A helical minibinder for an S1 RNA binding domain-containing protein

The starting design is an 80-residue minibinder that lays its second and third helices against an S1 RNA binding domain-containing protein from Actinomycetes. Nothing here has been assayed: all structures and effects on binding are a model's predictions.

Target sequence: MDEYAWPAGPEVPEPEAVRRSWAETVVALPVGSHVGGEVIGRQRFGVFIRVEGISNAVALAEITAMPRGMELPPLGAHVEGTVIDHAHHNHQVKIRLPV

Starting design: MSELVRAVLRRLRRRLREAVRELEAEGFPEAARDAREFFSEVERRVREMTSEEEQLELLEILADAIRNARTSAANLGFLQ

Here is the predicted structure of the unmutated complex.
Amino acid sequence: MDEYAWPAGPEVPEPEAVRRSWAETVVALPVGSHVGGEVIGRQRFGVFIRVEGISNAVALAEITAMPRGMELPPLGAHVEGTVIDHAHHNHQVKIRLPV
Amino acid sequence: MSELVRAVLRRLRRRLREAVRELEAEGFPEAARDAREFFSEVERRVREMTSEEEQLELLEILADAIRNARTSAANLGFLQ
């Protein structure tokens, strides 16, 4: 599915909960660690992921953190990647997707 | 890197500066930071590429992101 959408719906953690849990998320997901999750938002610049196993964590994989020519994963797809940064100001885990 | 790609990058950098000023003035500093960071990563990848077509395609995505930065901030958890 090639639909573009901002994160919405019951599967998306509330922003307040994401913010409140941010310190725990950073400890649980250090740079270099592996993450998996479901695509809950899709834009031309990248995909938003609900992190599996952590109830209030959102990740972002930008197109610049994917292999060139890789199609953006569709909404609802399961993806796996590696944590490359923590965006402390908006409480997002930045990840890279492999091949 | 071709003269066309360089010219597009210069134009988009000017538009980014304008968008950042507007976002910060309107209370969206997180979105402004995200826009600057994304631009930086796009620029780095463009400089590593050799295909003008791929470079211009990526720059179109960047242009869209800059154009829509305020709407993006208003619709998602950038309003913190």

Along the binder's second helix, Glu30, Arg33 and Asp34 meet target His89, Phe38 rests on target Phe45, Glu62 and Ile63, and Glu41 and Arg45 lie against target Thr64. From the third helix, Glu54 and Asp64 form salt bridges with target Arg68 and Arg44 respectively, while Leu58 and Ile61 touch target Ile63. Toward the binder's tail, Ser72 and Leu76 reach target Trp6. Each candidate carries one mutation in the binder and is compared with its parent, the best design up to that point.

1. Phenylalanine 38 to tryptophan is predicted to bind more weakly. In the parent, this second-helix ring sits against target Phe45, Glu62 and Ile63. The candidate cannot be placed reliably, so its contacts are unknown, though the larger indole may be too bulky for the site. Phe38 stays.

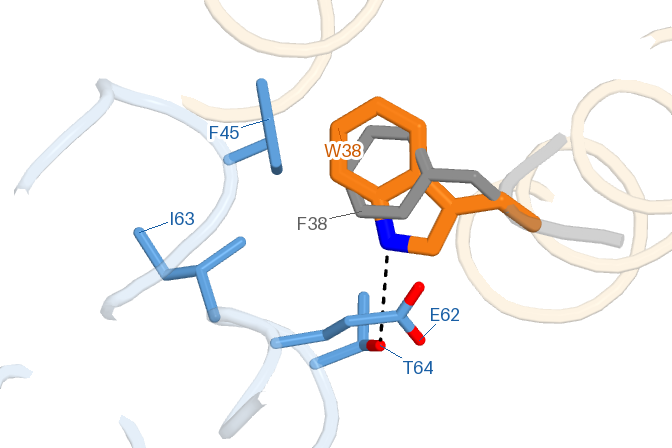
Phenylalanine 38 to tryptophan, with the old side chain in gray, the new one in orange, and target Phe45, Glu62, Ile63 and Thr64 in blue. Throughout, dashed lines are the polar contacts of just the one model drawn; the text goes by what most predictions agree on, which may be fewer bonds.

2. Glutamate 37 to arginine is computed to be strongly favorable. The glutamate, on the second helix, only grazes target His89 and Lys94, whereas arginine forms a salt bridge with target Glu62. Binder Asp34 trades its hydrogen bonds to target His89 and Asn90 for a salt bridge with Lys94, binder Arg33 leaves His89, and binder Glu41 gains a hydrogen bond to target Thr64. The new pairings appear to outweigh the like charges now close together, Arg37 beside target Lys94 and Glu41 beside target Glu62. This candidate becomes the parent.

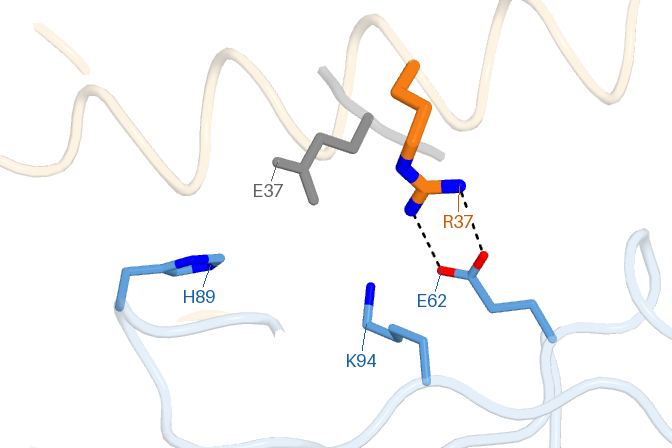
Glutamate 37 to arginine, shown with target Glu62, His89 and Lys94.

3. With isoleucine 61 to alanine, predicted affinity is much higher. This third-helix position gives up target Ile63 but still touches Arg44 and Phe45. Around it, binder Glu60 gains a salt bridge with target Arg44, binder Ala65 reaches target Phe45, and binder Phe38 reaches target Thr64. A plausible reading is that the small methyl group lets the helix settle closer than the branched side chain allows. Ala61 is carried forward.

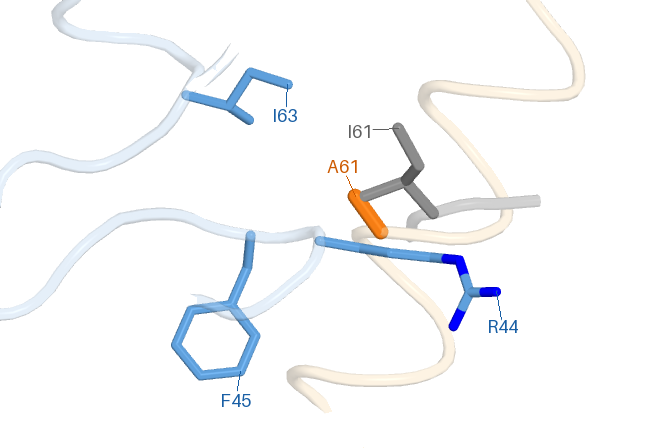
Isoleucine 61 to alanine, shown with target Arg44, Phe45 and Ile63.

4. Leucine 79 to tyrosine leaves predicted affinity about the same. Leucine, in the binder's tail, has no lasting contact with the target. Tyrosine rests on target Pro7, and binder Phe78 picks up target Phe48 and Gln92. Aromatic rings often pair well with proline, but the added contacts bring no evident benefit here, and the parent is retained.

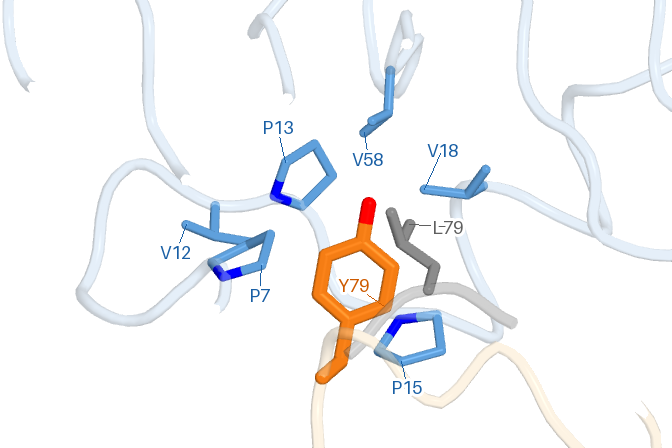
Leucine 79 to tyrosine, with the old binder laid onto the new pose near target Pro7, Val12, Pro13, Pro15, Val18 and Val58.

5. The candidate with glutamate 41 to tyrosine is predicted to bind far more weakly. Tyrosine still lies against target Thr64 but loses the glutamate's hydrogen bond to it. The binder also shifts, bringing its Leu23 and Phe28 onto target His89 in place of Glu30 and Asp34. Removing a negative charge from beside target Glu62 might be expected to help, so the hydrogen bond or the original seating probably matters more. Glu41 is kept.

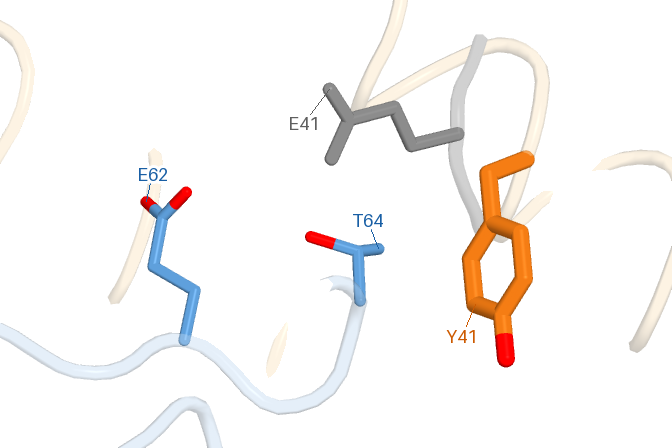
Glutamate 41 to tyrosine, shown with target Glu62 and Thr64.

6. Glutamine 80 to isoleucine is computed to be roughly neutral. The binder's last residue has no settled partner in the parent, and isoleucine merely brushes target Phe48, His89 and Gln92. It probably buries too little nonpolar surface to matter, and the mutation is not adopted.

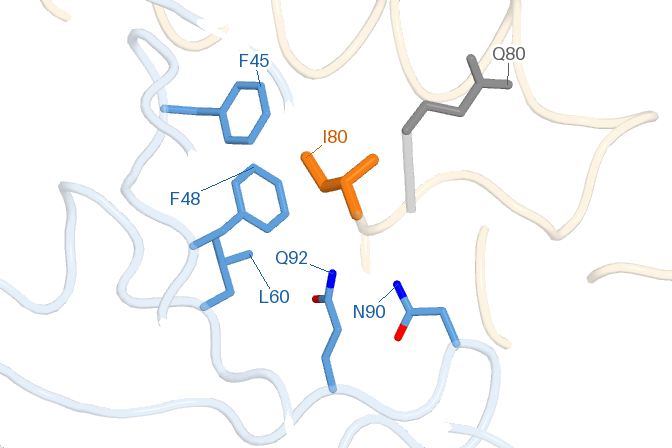
Glutamine 80 to isoleucine, with the old binder laid onto the new pose near target Phe45, Phe48, Leu60, Asn90 and Gln92.

7. For valine 42 to leucine, predicted affinity is lower. Valine, on the second helix, only just reaches target Thr64. Leucine presses against both Ile63 and Thr64 of the target, and binder Phe78 gains target Pro15. These extra contacts do not explain the loss, although leucine's longer reach may fit poorly here. Val42 remains.

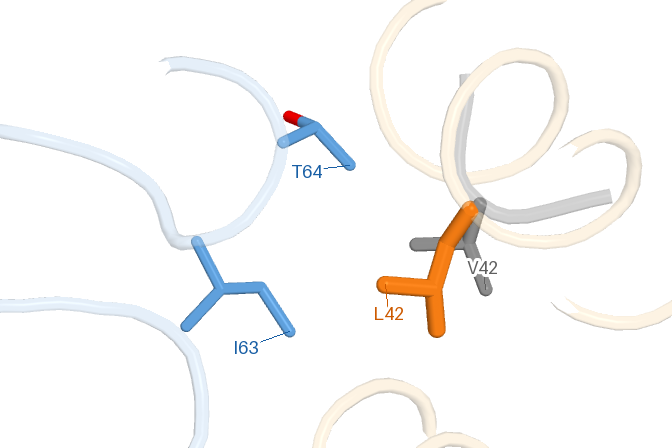
Valine 42 to leucine, shown with target Ile63 and Thr64.

8. Methionine 49 to glutamine makes little difference to predicted affinity. Methionine, in the loop between the two contacting helices, lies along target Arg68, which glutamine scarcely reaches. Binder Phe38 and Leu58 lose target Thr64 and Ile63 respectively, while binder Phe78 gains target Phe48. The methionine contact seems to contribute little, and the parent stands.

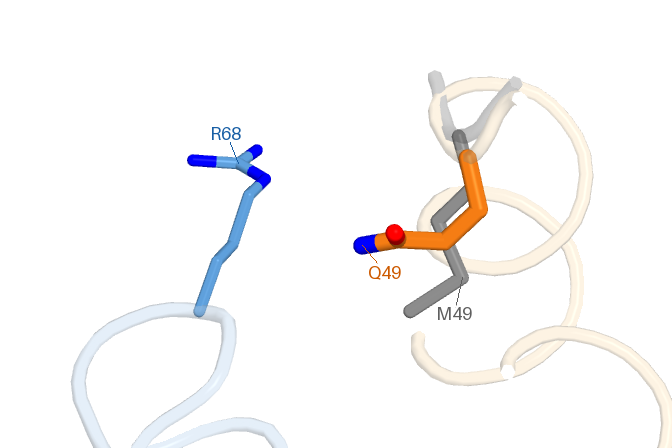
Methionine 49 to glutamine, shown with target Arg68.

9. With glutamine 80 to valine, the design is predicted to bind about as tightly as its parent. Unlike the unengaged glutamine, valine settles on target Trp6 and Phe45. Binder Phe78 gains target Pro7 and Val12, and binder Leu79 also meets Trp6. The cost of ordering a flexible chain end may offset these nonpolar contacts. Gln80 stays.

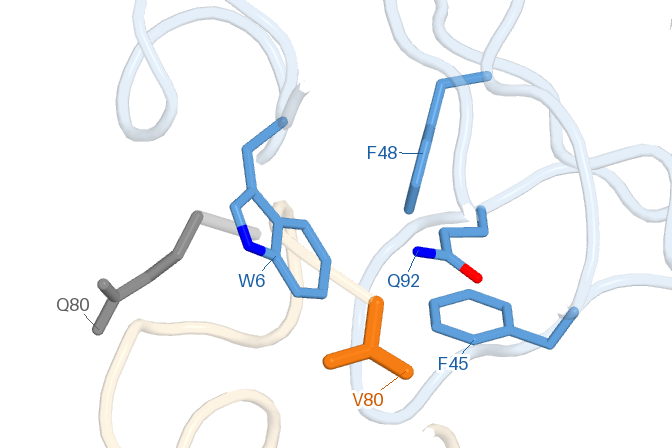
Glutamine 80 to valine, with the old binder laid onto the new pose near target Trp6, Phe45, Phe48 and Gln92.

10. Alanine 65 to phenylalanine is computed to be neither favorable nor unfavorable. Both side chains touch target Phe45 from the third helix, and binder Phe78 gains target Phe48. There is apparently room for a ring at this position, but it finds no partner beyond the one alanine already has. The parent is kept.

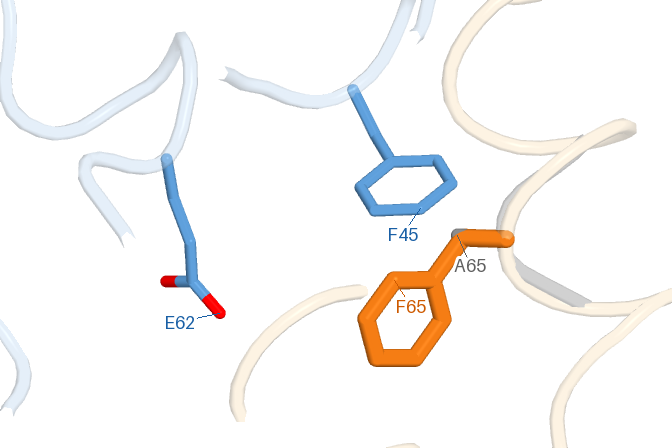
Alanine 65 to phenylalanine, shown with target Phe45 and Glu62.

11. Valine 42 to glutamate is computed to be strongly unfavorable. Valine makes only glancing contact with target Thr64, and no dependable arrangement emerges for the candidate. One possible cause is that a charged group in this nonpolar position loses water without finding a partner, or disturbs the binder's own packing. The mutation is dropped.

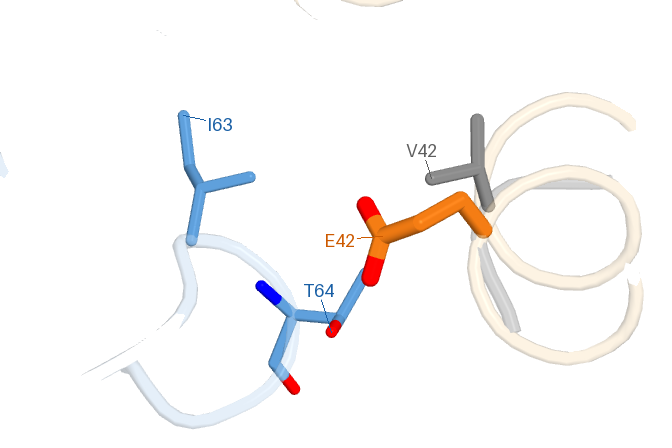
Valine 42 to glutamate, with the candidate laid onto the parent's pose beside target Ile63 and Thr64.

12. After valine 42 to isoleucine, predicted affinity is essentially unchanged. Isoleucine makes fuller contact with target Thr64, the binder shifts, and its Phe78 meets target Pro7, Val12 and Val58. Taken with leucine and glutamate, this suggests a preference for a nonpolar side chain branched at the beta carbon, as valine and isoleucine both are. Valine is retained.

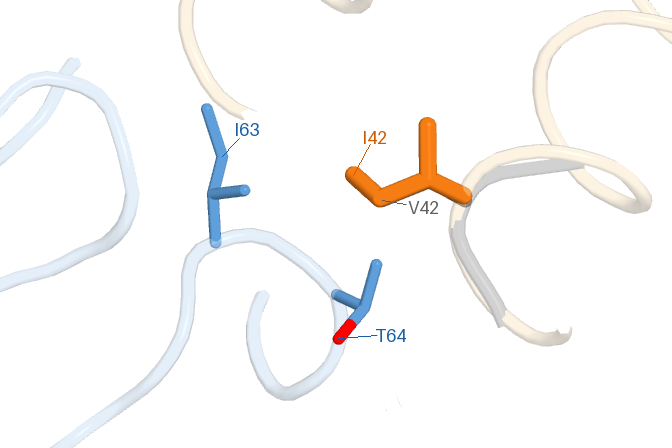
Valine 42 to isoleucine, shown with target Ile63 and Thr64.

13. Glutamate 41 to methionine gives a much lower predicted affinity. The candidate's placement is too uncertain to assign contacts, but methionine is a poor substitute for a carboxylate as a hydrogen-bond acceptor. Since both a flexible chain and an aromatic ring fare badly here, the glutamate's bond to target Thr64 is the likely common factor. Glu41 stays.

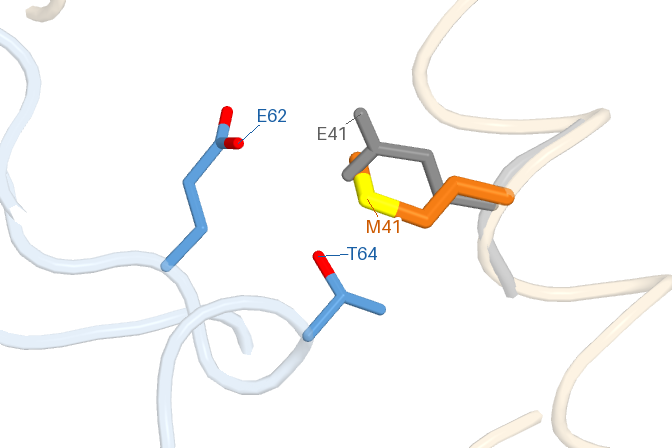
Glutamate 41 to methionine, with the candidate laid onto the parent's pose beside target Glu62 and Thr64.

14. Changing asparagine 68 to tyrosine yields a candidate predicted to bind more tightly. Asparagine, on the third helix, touches only target Trp6. Tyrosine spans target Trp6, Phe45 and Phe48 and hydrogen-bonds to target Gln92. Binder Ser72 also gains a backbone hydrogen bond with target Asn90, and binder Leu76 meets target Val18 and Gln92. A ring tipped with a hydroxyl seems well matched to this aromatic patch with a polar edge. This candidate becomes the parent.

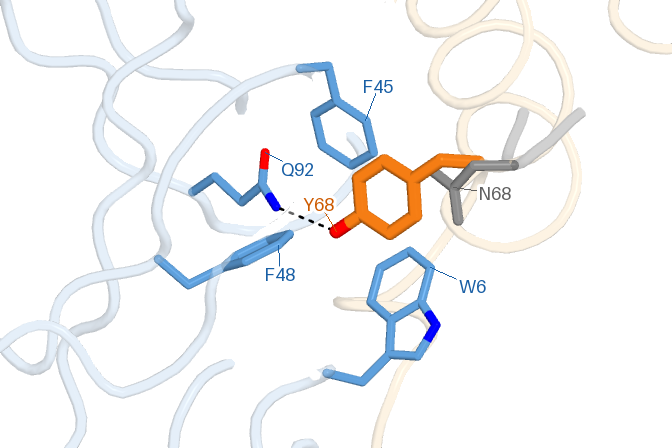
Asparagine 68 to tyrosine, shown with target Trp6, Phe45, Phe48 and Gln92.

15. Methionine 49 to tyrosine is computed to be about neutral. The ring takes over the contact with target Arg68, while binder Arg45 loses its hydrogen bond to the backbone of target Thr64 and binder Leu58 leaves target Ile63. As with glutamine, this loop position appears tolerant. Met49 is kept.

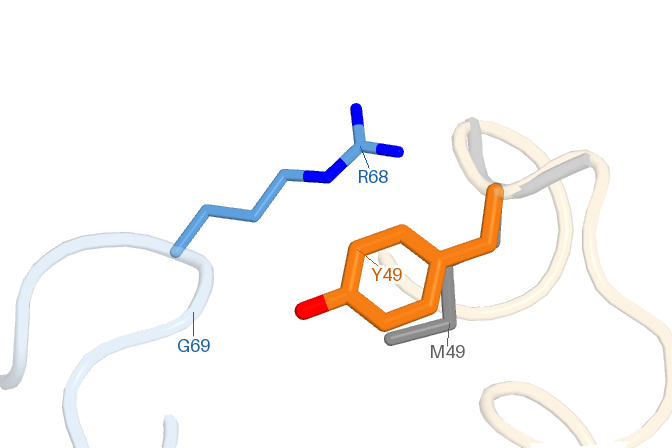
Methionine 49 to tyrosine, shown with target Arg68 and Gly69.

16. With alanine 31 to tyrosine, predicted affinity hardly moves. Alanine touches target His89 from the second helix, and tyrosine adds target Asn90. Binder Arg45 and Leu79 gain target Arg68 and Pro7 respectively, but binder Ser72 loses its bond with Asn90 and binder Leu76 leaves target Val18 and Val58. The gains and losses may cancel, and the parent stands.

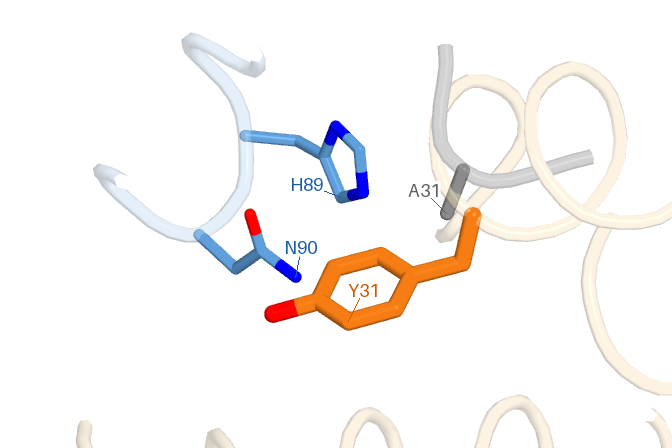
Alanine 31 to tyrosine, shown with target His89 and Asn90.

17. Arginine 37 to glutamate, which restores the starting residue, is computed to be unfavorable. The salt bridge with target Glu62 disappears, and the glutamate lies near another acid, target Asp85. Binder Glu30 gains a hydrogen bond to the backbone of target His89, but binder Ser72 loses target Asn90 and binder Leu76 loses target Val18 and Val58. This agrees with candidate 2 in suggesting that a positive charge suits the site. Arg37 remains.

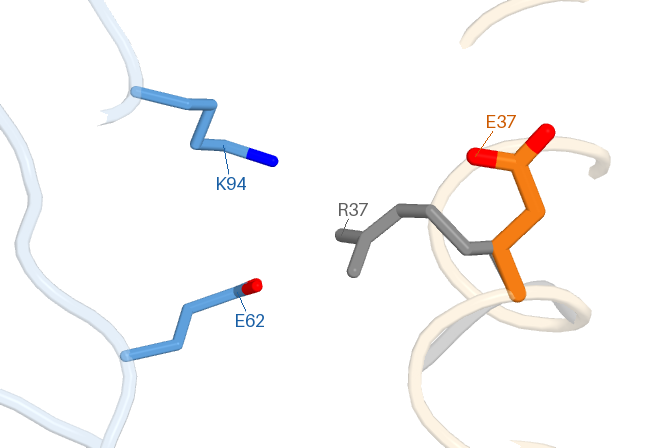
Arginine 37 to glutamate, shown with target Glu62 and Lys94.

The best design of the series is candidate 14, which combines glutamate 37 to arginine, isoleucine 61 to alanine and asparagine 68 to tyrosine. It is predicted to bind far more tightly than the starting design, and its interface is modelled with confidence.

Final design: MSELVRAVLRRLRRRLREAVRELEAEGFPEAARDARRFFSEVERRVREMTSEEEQLELLEALADAIRYARTSAANLGFLQ

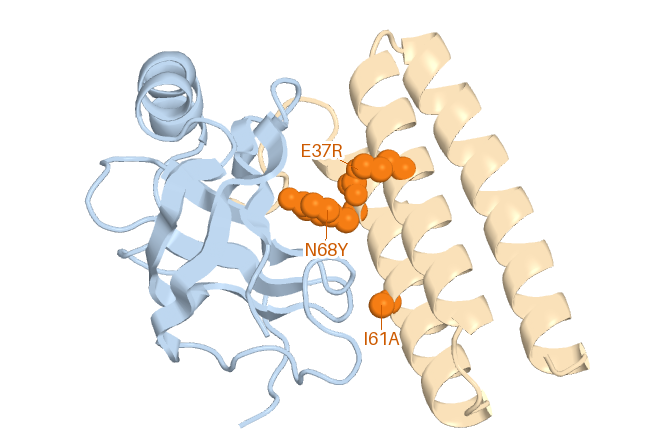
The whole final complex, with the target in pale blue, the binder in pale orange and the side chains that differ from the start as orange spheres.

On the binder's second helix, the predictions favor arginine at 37 to pair with target Glu62, phenylalanine at 38 against target Phe45, and glutamate at 41 to hydrogen-bond with target Thr64. Position 42 does best with valine or isoleucine. On the third helix, they favor a small residue at 61, facing target Arg44 and Phe45, and tyrosine at 68 to cover target Trp6, Phe45 and Phe48 while bonding to Gln92. Salt bridges from binder Asp34 to target Lys94, and from binder Glu60 and Asp64 to target Arg44, flank these positions, although no candidate tests them directly.

The predictions disfavor glutamate at binder position 37, tryptophan at 38, tyrosine or methionine at 41, leucine or glutamate at 42, and the bulk of isoleucine at 61. The substitutions at 31, 49, 65, 79 and 80 leave predicted affinity about level, even where they add contacts. Against this target, the predictions reward matched charge, well-placed hydrogen bonds and side chains of fitting size more than added contact alone.